Biochemist: The target is a NUDIX domain-containing protein from Pseudonocardiaceae.

Target sequence: MTEFAREQVPPAVLSEQSRDPRLQYVVGAVILDGKGRAYIQQRSWHVRHFPGCWDIVGGHVEPGETLHQALAREVEEETGWDLTRVHRAVSHFDWCGNDGITRREIDVVAEAAGDLSRPVLERDKFINWAWADENTLRRLARLGTSEESVMIRMCLNVIATANKQ

Starting minibinder: MDEEVKKILDGMDESELKEAFKFLMKAAAKYVKENPDSFLDDDDYFELQEAISYLYRKLNGDERR

All structures and effects on binding here are computed predictions, and none has been measured.

What does Y56H, in the binder's third helix, do?

Structural biologist: It scores above the start and becomes the best design so far. Histidine keeps tyrosine's packing against target W45 and P51 and adds a hydrogen bond to the W45 backbone. The smaller ring probably places a donor where tyrosine cannot.

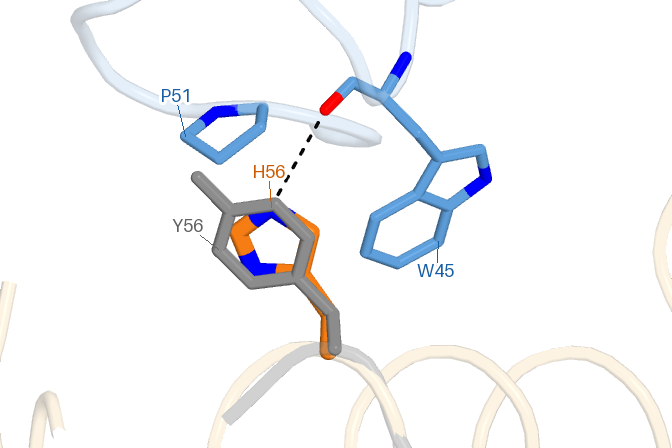
Y56H beside target W45 and P51, with the old side chain gray, the new one orange and target residues blue. Only one of the repeated predictions is pictured each time, with dashes for its possible hydrogen bonds; the discussion ignores those that don't recur across predictions.

Biochemist: And D42N, in the loop before that helix?

Structural biologist: The modelled interaction gets much weaker. Either side chain only grazes target R139, yet the binder shifts: its L40 leaves target L140, and its R65 reaches target D55 and M151. The aspartate may help set the loop's shape, though its direct contacts don't explain the drop.

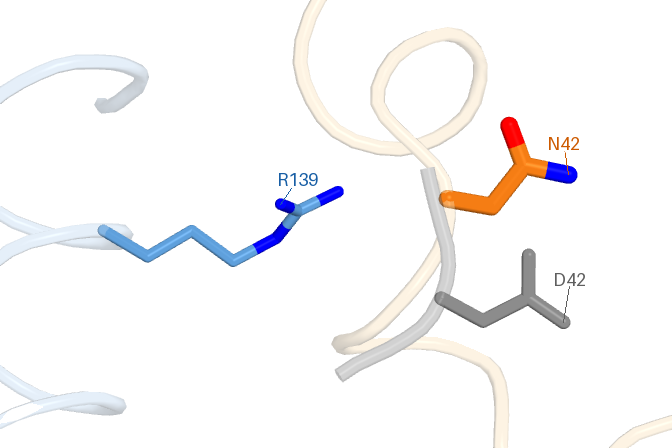
D42N near target R139.

Biochemist: What about D41Y+F46L, in the loop and third helix?

Structural biologist: That mutant scores below the best design so far. Y41 hydrogen-bonds to target D133 and, through its backbone, to R139. But L46 touches only target L143, where phenylalanine also reaches L140, and binder Y45 loses its hydrogen bond to target Q42. Those losses may outweigh the new bonds.

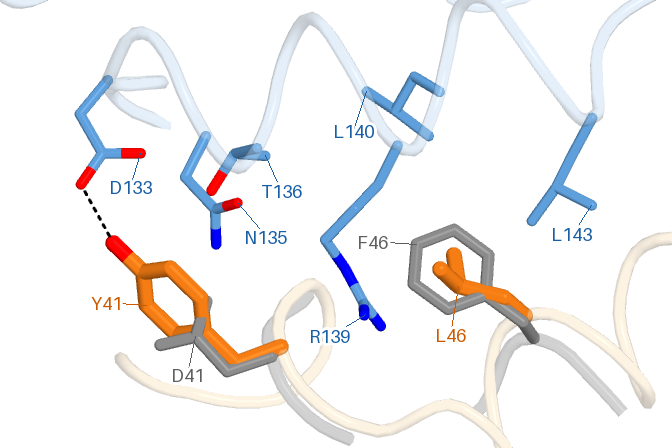
D41Y+F46L with target D133, R139, L140 and L143.

Biochemist: How does M25E+F46Y fare, across the second and third helices?

Structural biologist: The modelled interaction gets stronger, and both mutations are carried forward. Position 25 trades packing against target W45 for packing and hydrogen bonding with target H46, which binder F21 now touches too. Y46 keeps target L140 and L143 and adds R139. Glutamate can accept a hydrogen bond from histidine, and tyrosine's polar tip may suit the arginine bordering those leucines, but the credit can't be divided.

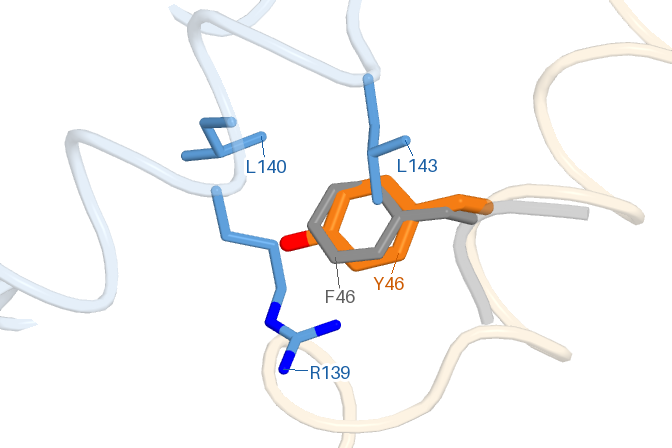
F46Y with target R139, L140 and L143.

Biochemist: What comes of L40F+S53M, in the loop and third helix?

Structural biologist: It is predicted to be harmful. F40 keeps leucine's contacts with target W54, T136 and L140 and adds I40 and A130, while M53 rests on target W45 as serine does. Binder R57 gains a salt bridge to target E147, but binder Y45 loses its bond to target Q42. The extra bulk may disturb that polar contact.

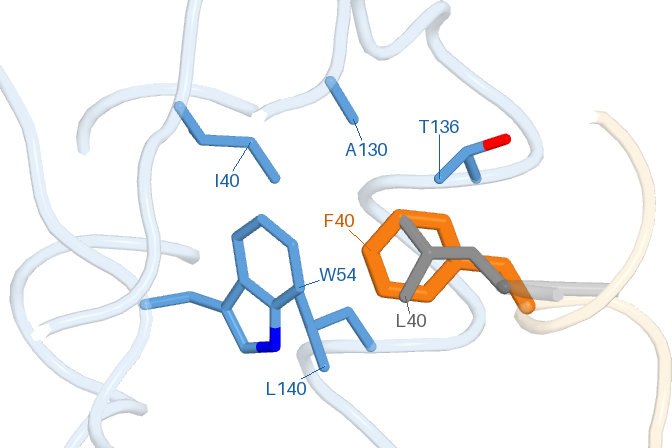
L40F among target I40, W54, A130, T136 and L140.

Biochemist: And E50A, in the third helix?

Structural biologist: It scores about level with the best design so far and isn't kept. Neither glutamate nor alanine makes lasting contact with the target, so this charge appears dispensable.

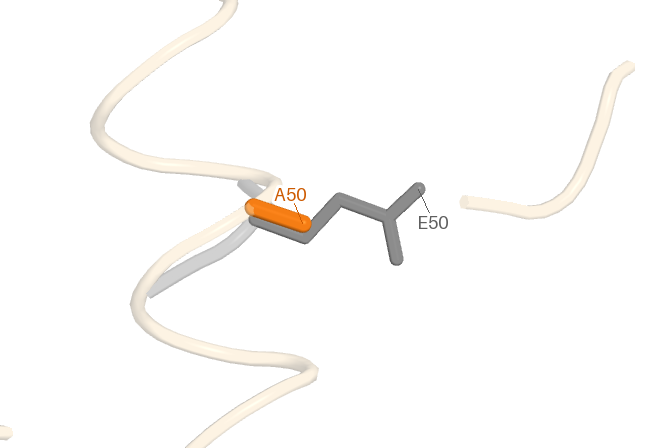
E50A, with no target residue near enough to draw.

Biochemist: What happens with L40R+D41F in the loop?

Structural biologist: This mutant scores far below the best design so far. R40 only brushes target W129, while F41 takes over leucine's place against target W54, T136 and L140. The binder shifts, its F39 leaving target W54 and its F21 leaving target H46. That largely nonpolar patch seems to favor a hydrophobic occupant even at the cost of the original fit.

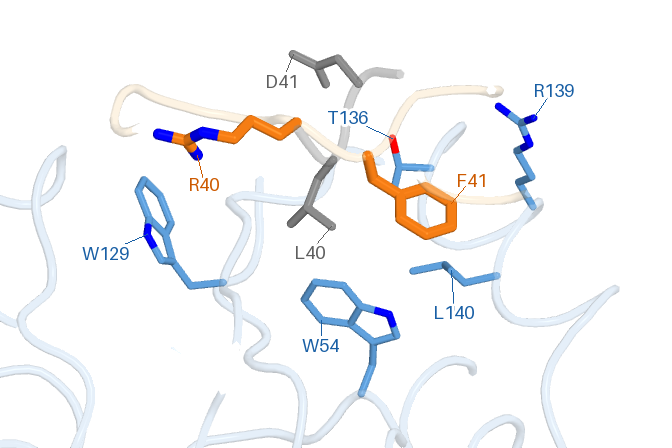
L40R+D41F with target W54, W129, T136 and L140, the old binder overlaid on the new pose.

Biochemist: And I52V+R65L, in the third helix and tail?

Structural biologist: The pair is predicted to be harmless, with no gain to keep. Valine, one carbon smaller, still lies against target W45. Leucine gives up only arginine's faint touch on target H49 and F50, which apparently contributes little.

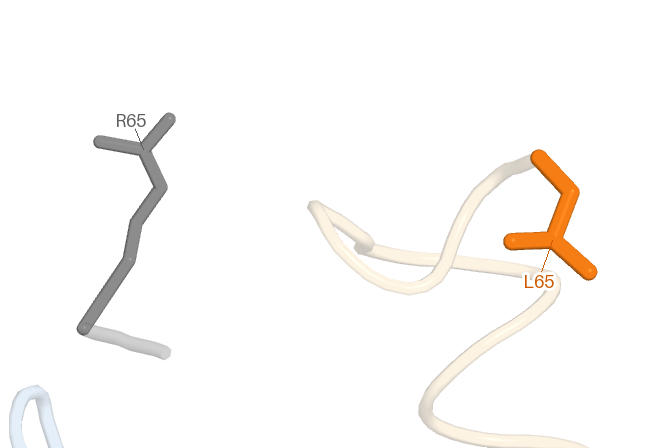
R65L, the old binder overlaid on the new pose, with no target residue near enough to draw.

Biochemist: What does S53I do alone?

Structural biologist: The modelled interaction is essentially unchanged, so serine stays. Both residues sit against target W45. Binder R64 gains a hydrogen bond to the target P51 backbone while binder F21 loses target H46, perhaps an even trade.

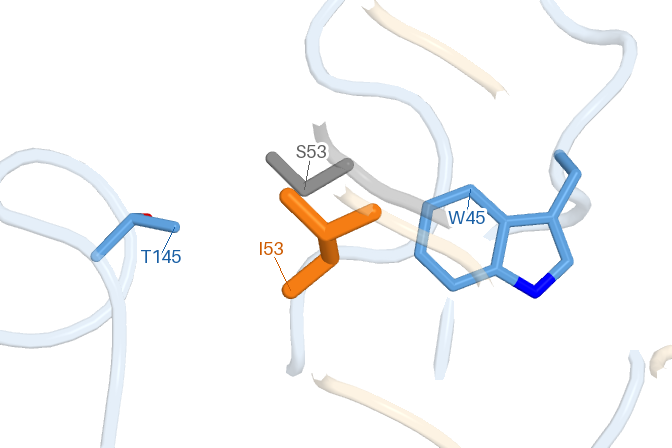
S53I with target W45 and T145.

Biochemist: How about V32L+D41L, in the second helix and loop?

Structural biologist: It is predicted to be very harmful. L32 meets target N128 as valine does. L41 settles against target L140 and bonds through its backbone to R139, but binder F39 loses target W54. Every mutant replacing D41 so far scores lower, suggesting that hydrophobic residues here rearrange the loop, although each comes with another mutation.

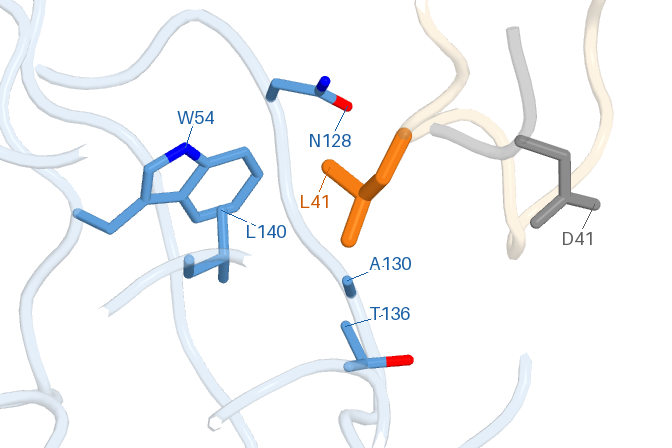
D41L with target W54, T136 and L140, the old binder overlaid on the new pose.

Biochemist: And Q49L, in the third helix?

Structural biologist: It scores much the same and is set aside. Glutamine's hydrogen bond to target Q42 gives way to leucine packing against target W45, and binder F21 loses target H46. The nonpolar contact may compensate for the lost bond.

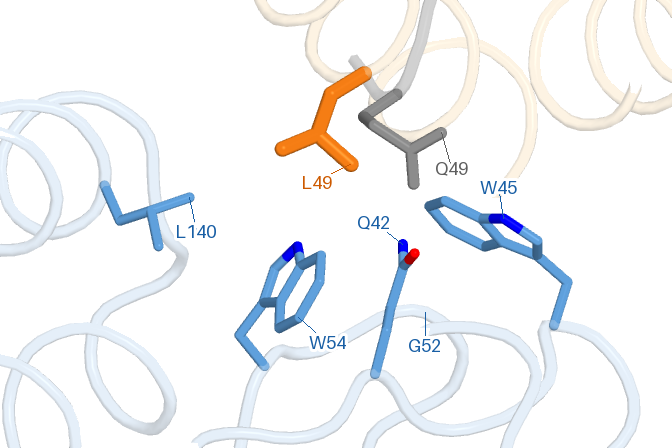
Q49L with target Q42, W45 and W54.

Biochemist: What about E25V+F39H, in the second helix and loop?

Structural biologist: The modelled interaction gets weaker. Valine's side chain cannot hydrogen-bond to target H46 and lies against W45 instead. H39 exchanges packing on target W54 for a bond to N128, and binder Y45 switches from target Q42 to N128. Losing the H46 bond is a plausible cause, but neither mutation is isolated.

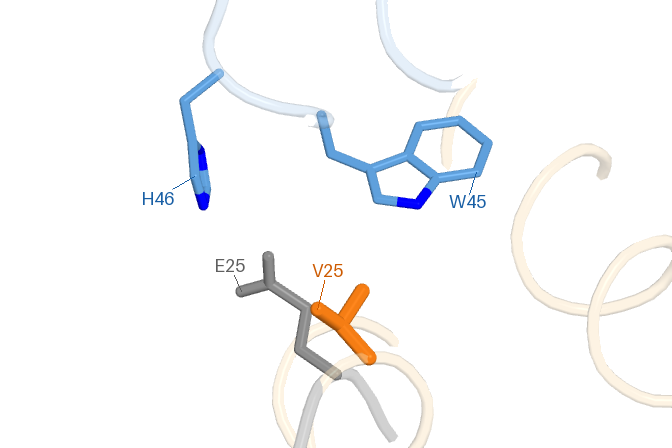
E25V with target W45 and H46.

Biochemist: How does L40I+R65H compare?

Structural biologist: It roughly ties with the best design so far, which stands. Isoleucine keeps target W54 and T136 and swaps L140 for A130, so this patch seems to accept either aliphatic shape. H65 has no lasting target contact, and arginine has little to lose there.

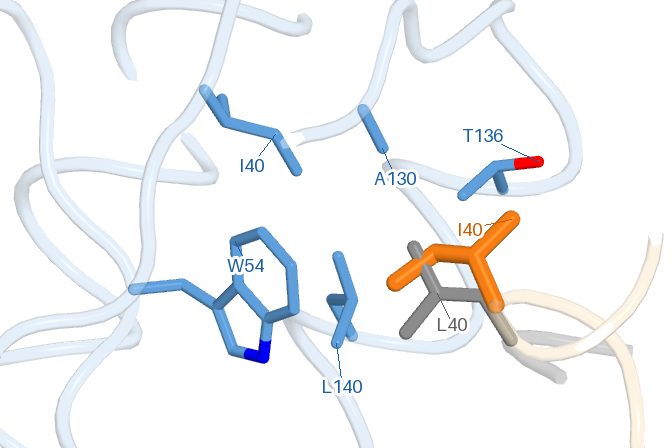
L40I with target W54, A130, T136 and L140.

Biochemist: And Y46R+S53I, both in the third helix?

Structural biologist: The modelled interaction gets far weaker. R46 retains target L143 but loses R139 and L140, while I53 stays against target W45. Since S53I alone is neutral, Y46R is the likely cause: it removes a ring from the leucine patch and puts positive charge near the target's arginine.

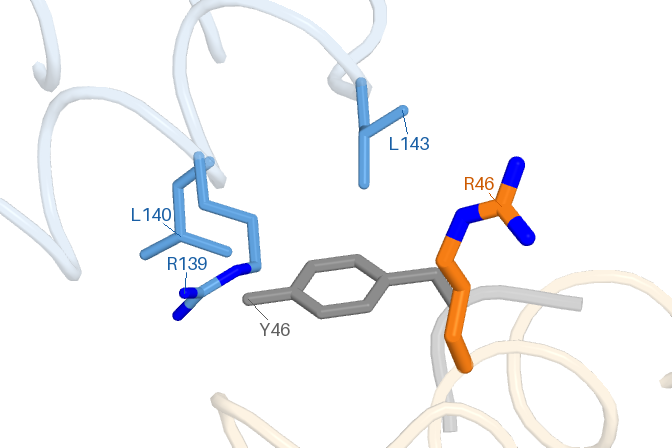
Y46R with target R139, L140 and L143.

Biochemist: What does I52L+S53I do in that helix?

Structural biologist: It is predicted to be helpful and becomes the best design so far. Both positions still meet target W45, and I53 and Q49 now reach target L143. Binder R57 and R65 form salt bridges with target E148 and E147 respectively, although binder F21 leaves target H46 and binder H56 loses its bond to the target W45 backbone. With S53I neutral alone, I52L appears necessary, by itself or in combination, perhaps letting the helix settle differently.

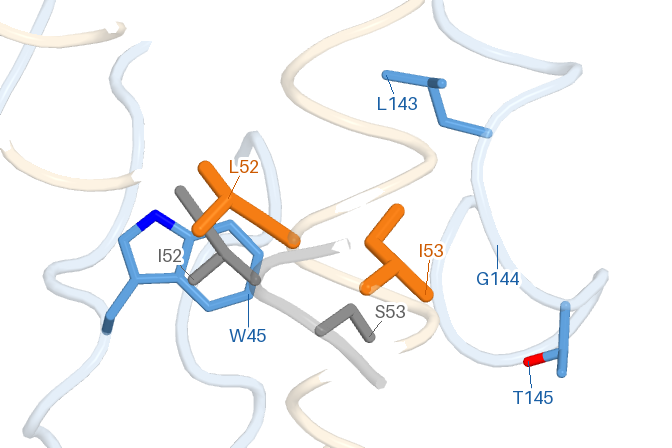
I52L+S53I with target W45, L143, G144 and T145.

Biochemist: And D37G+F39T, in the loop?

Structural biologist: The modelled interaction holds steady, and neither mutation is kept. G37 skims target W129 and A130, where aspartate has no lasting contact. T39 leaves target W54 and hydrogen-bonds to N128. Binder Y45 trades its bond to W54 for packing against it, possibly covering for the missing phenylalanine.

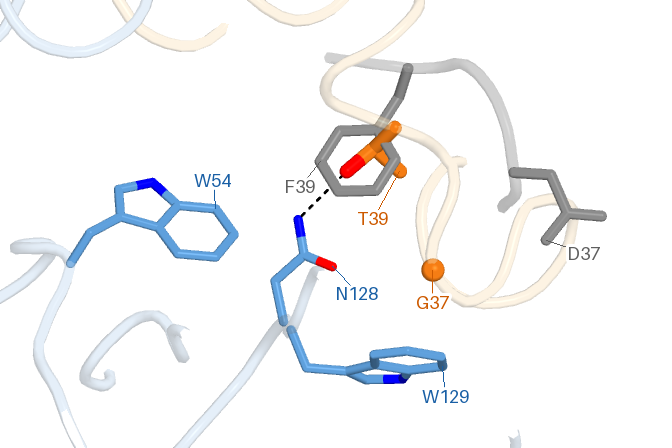
D37G+F39T with target W54, N128 and W129.

Biochemist: What about L52Y+R57S, in the third helix?

Structural biologist: It scores far below the best design so far. Y52 still touches target W45, but serine loses the salt bridge to target E148. Binder E25 also loses target W45, and binder L40 loses target L140. The missing charge, crowding by tyrosine, or both could be responsible.

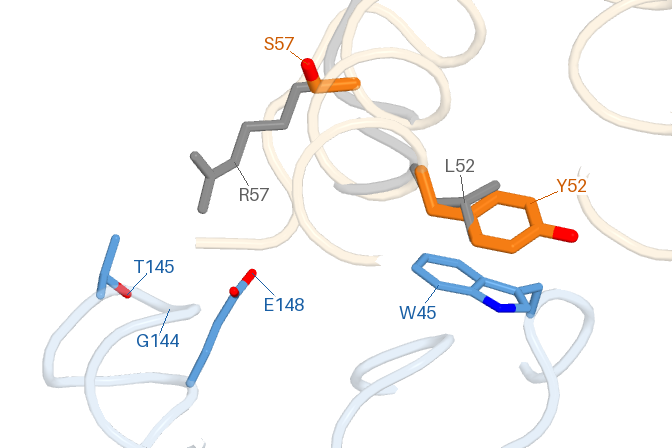
L52Y+R57S with target W45, G144, T145 and E148.

Biochemist: Which design comes out best overall?

Structural biologist: The one carrying M25E+F46Y+I52L+S53I+Y56H. It scores far above the start, and its interface is predicted with confidence.

Final sequence: MDEEVKKILDGMDESELKEAFKFLEKAAAKYVKENPDSFLDDDDYYELQEALIYLHRKLNGDERR

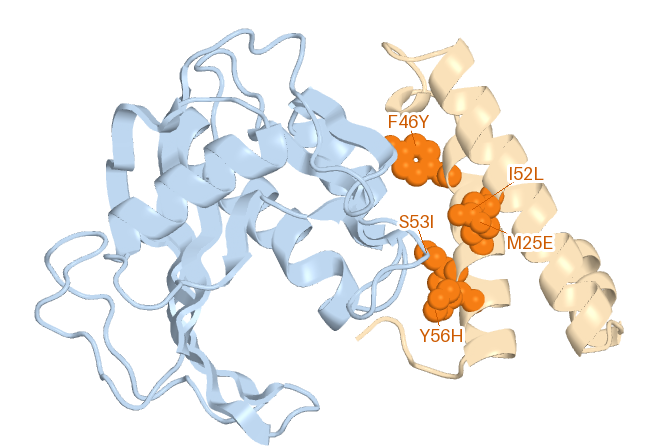
The final complex, with the target pale blue, the binder pale orange and side chains that differ from the start as orange spheres.

Biochemist: So what does this target want from a binder?

Structural biologist: The predictions favor well-fitted hydrophobic packing bordered by polar contacts. Around target W45, they favor aliphatic L52 and I53 together, with histidine at 56 and F21 alongside. The patch of target W54 and T136 suits leucine or isoleucine at binder position 40. Target R139, L140 and L143 suit an aromatic at 46, with tyrosine scoring best in company with E25, which hydrogen-bonds to target H46.

In the final model, binder Y45 bonds to target Q42 and W54, and opposite charges pair up: binder D43 with target R139, binder R57 and R64 with target E148, and binder R65 with target E147. No mutant tests these bonds in isolation. Binder positions 37, 39, 49 and 50 each tolerate some change.

The predictions favor keeping the binder's D42, and probably D41, despite their modest contacts. They argue against arginine at 40 or 46, leucine at 46, large rings at 40 or 52, and removing R57, though those warnings all come from paired mutations.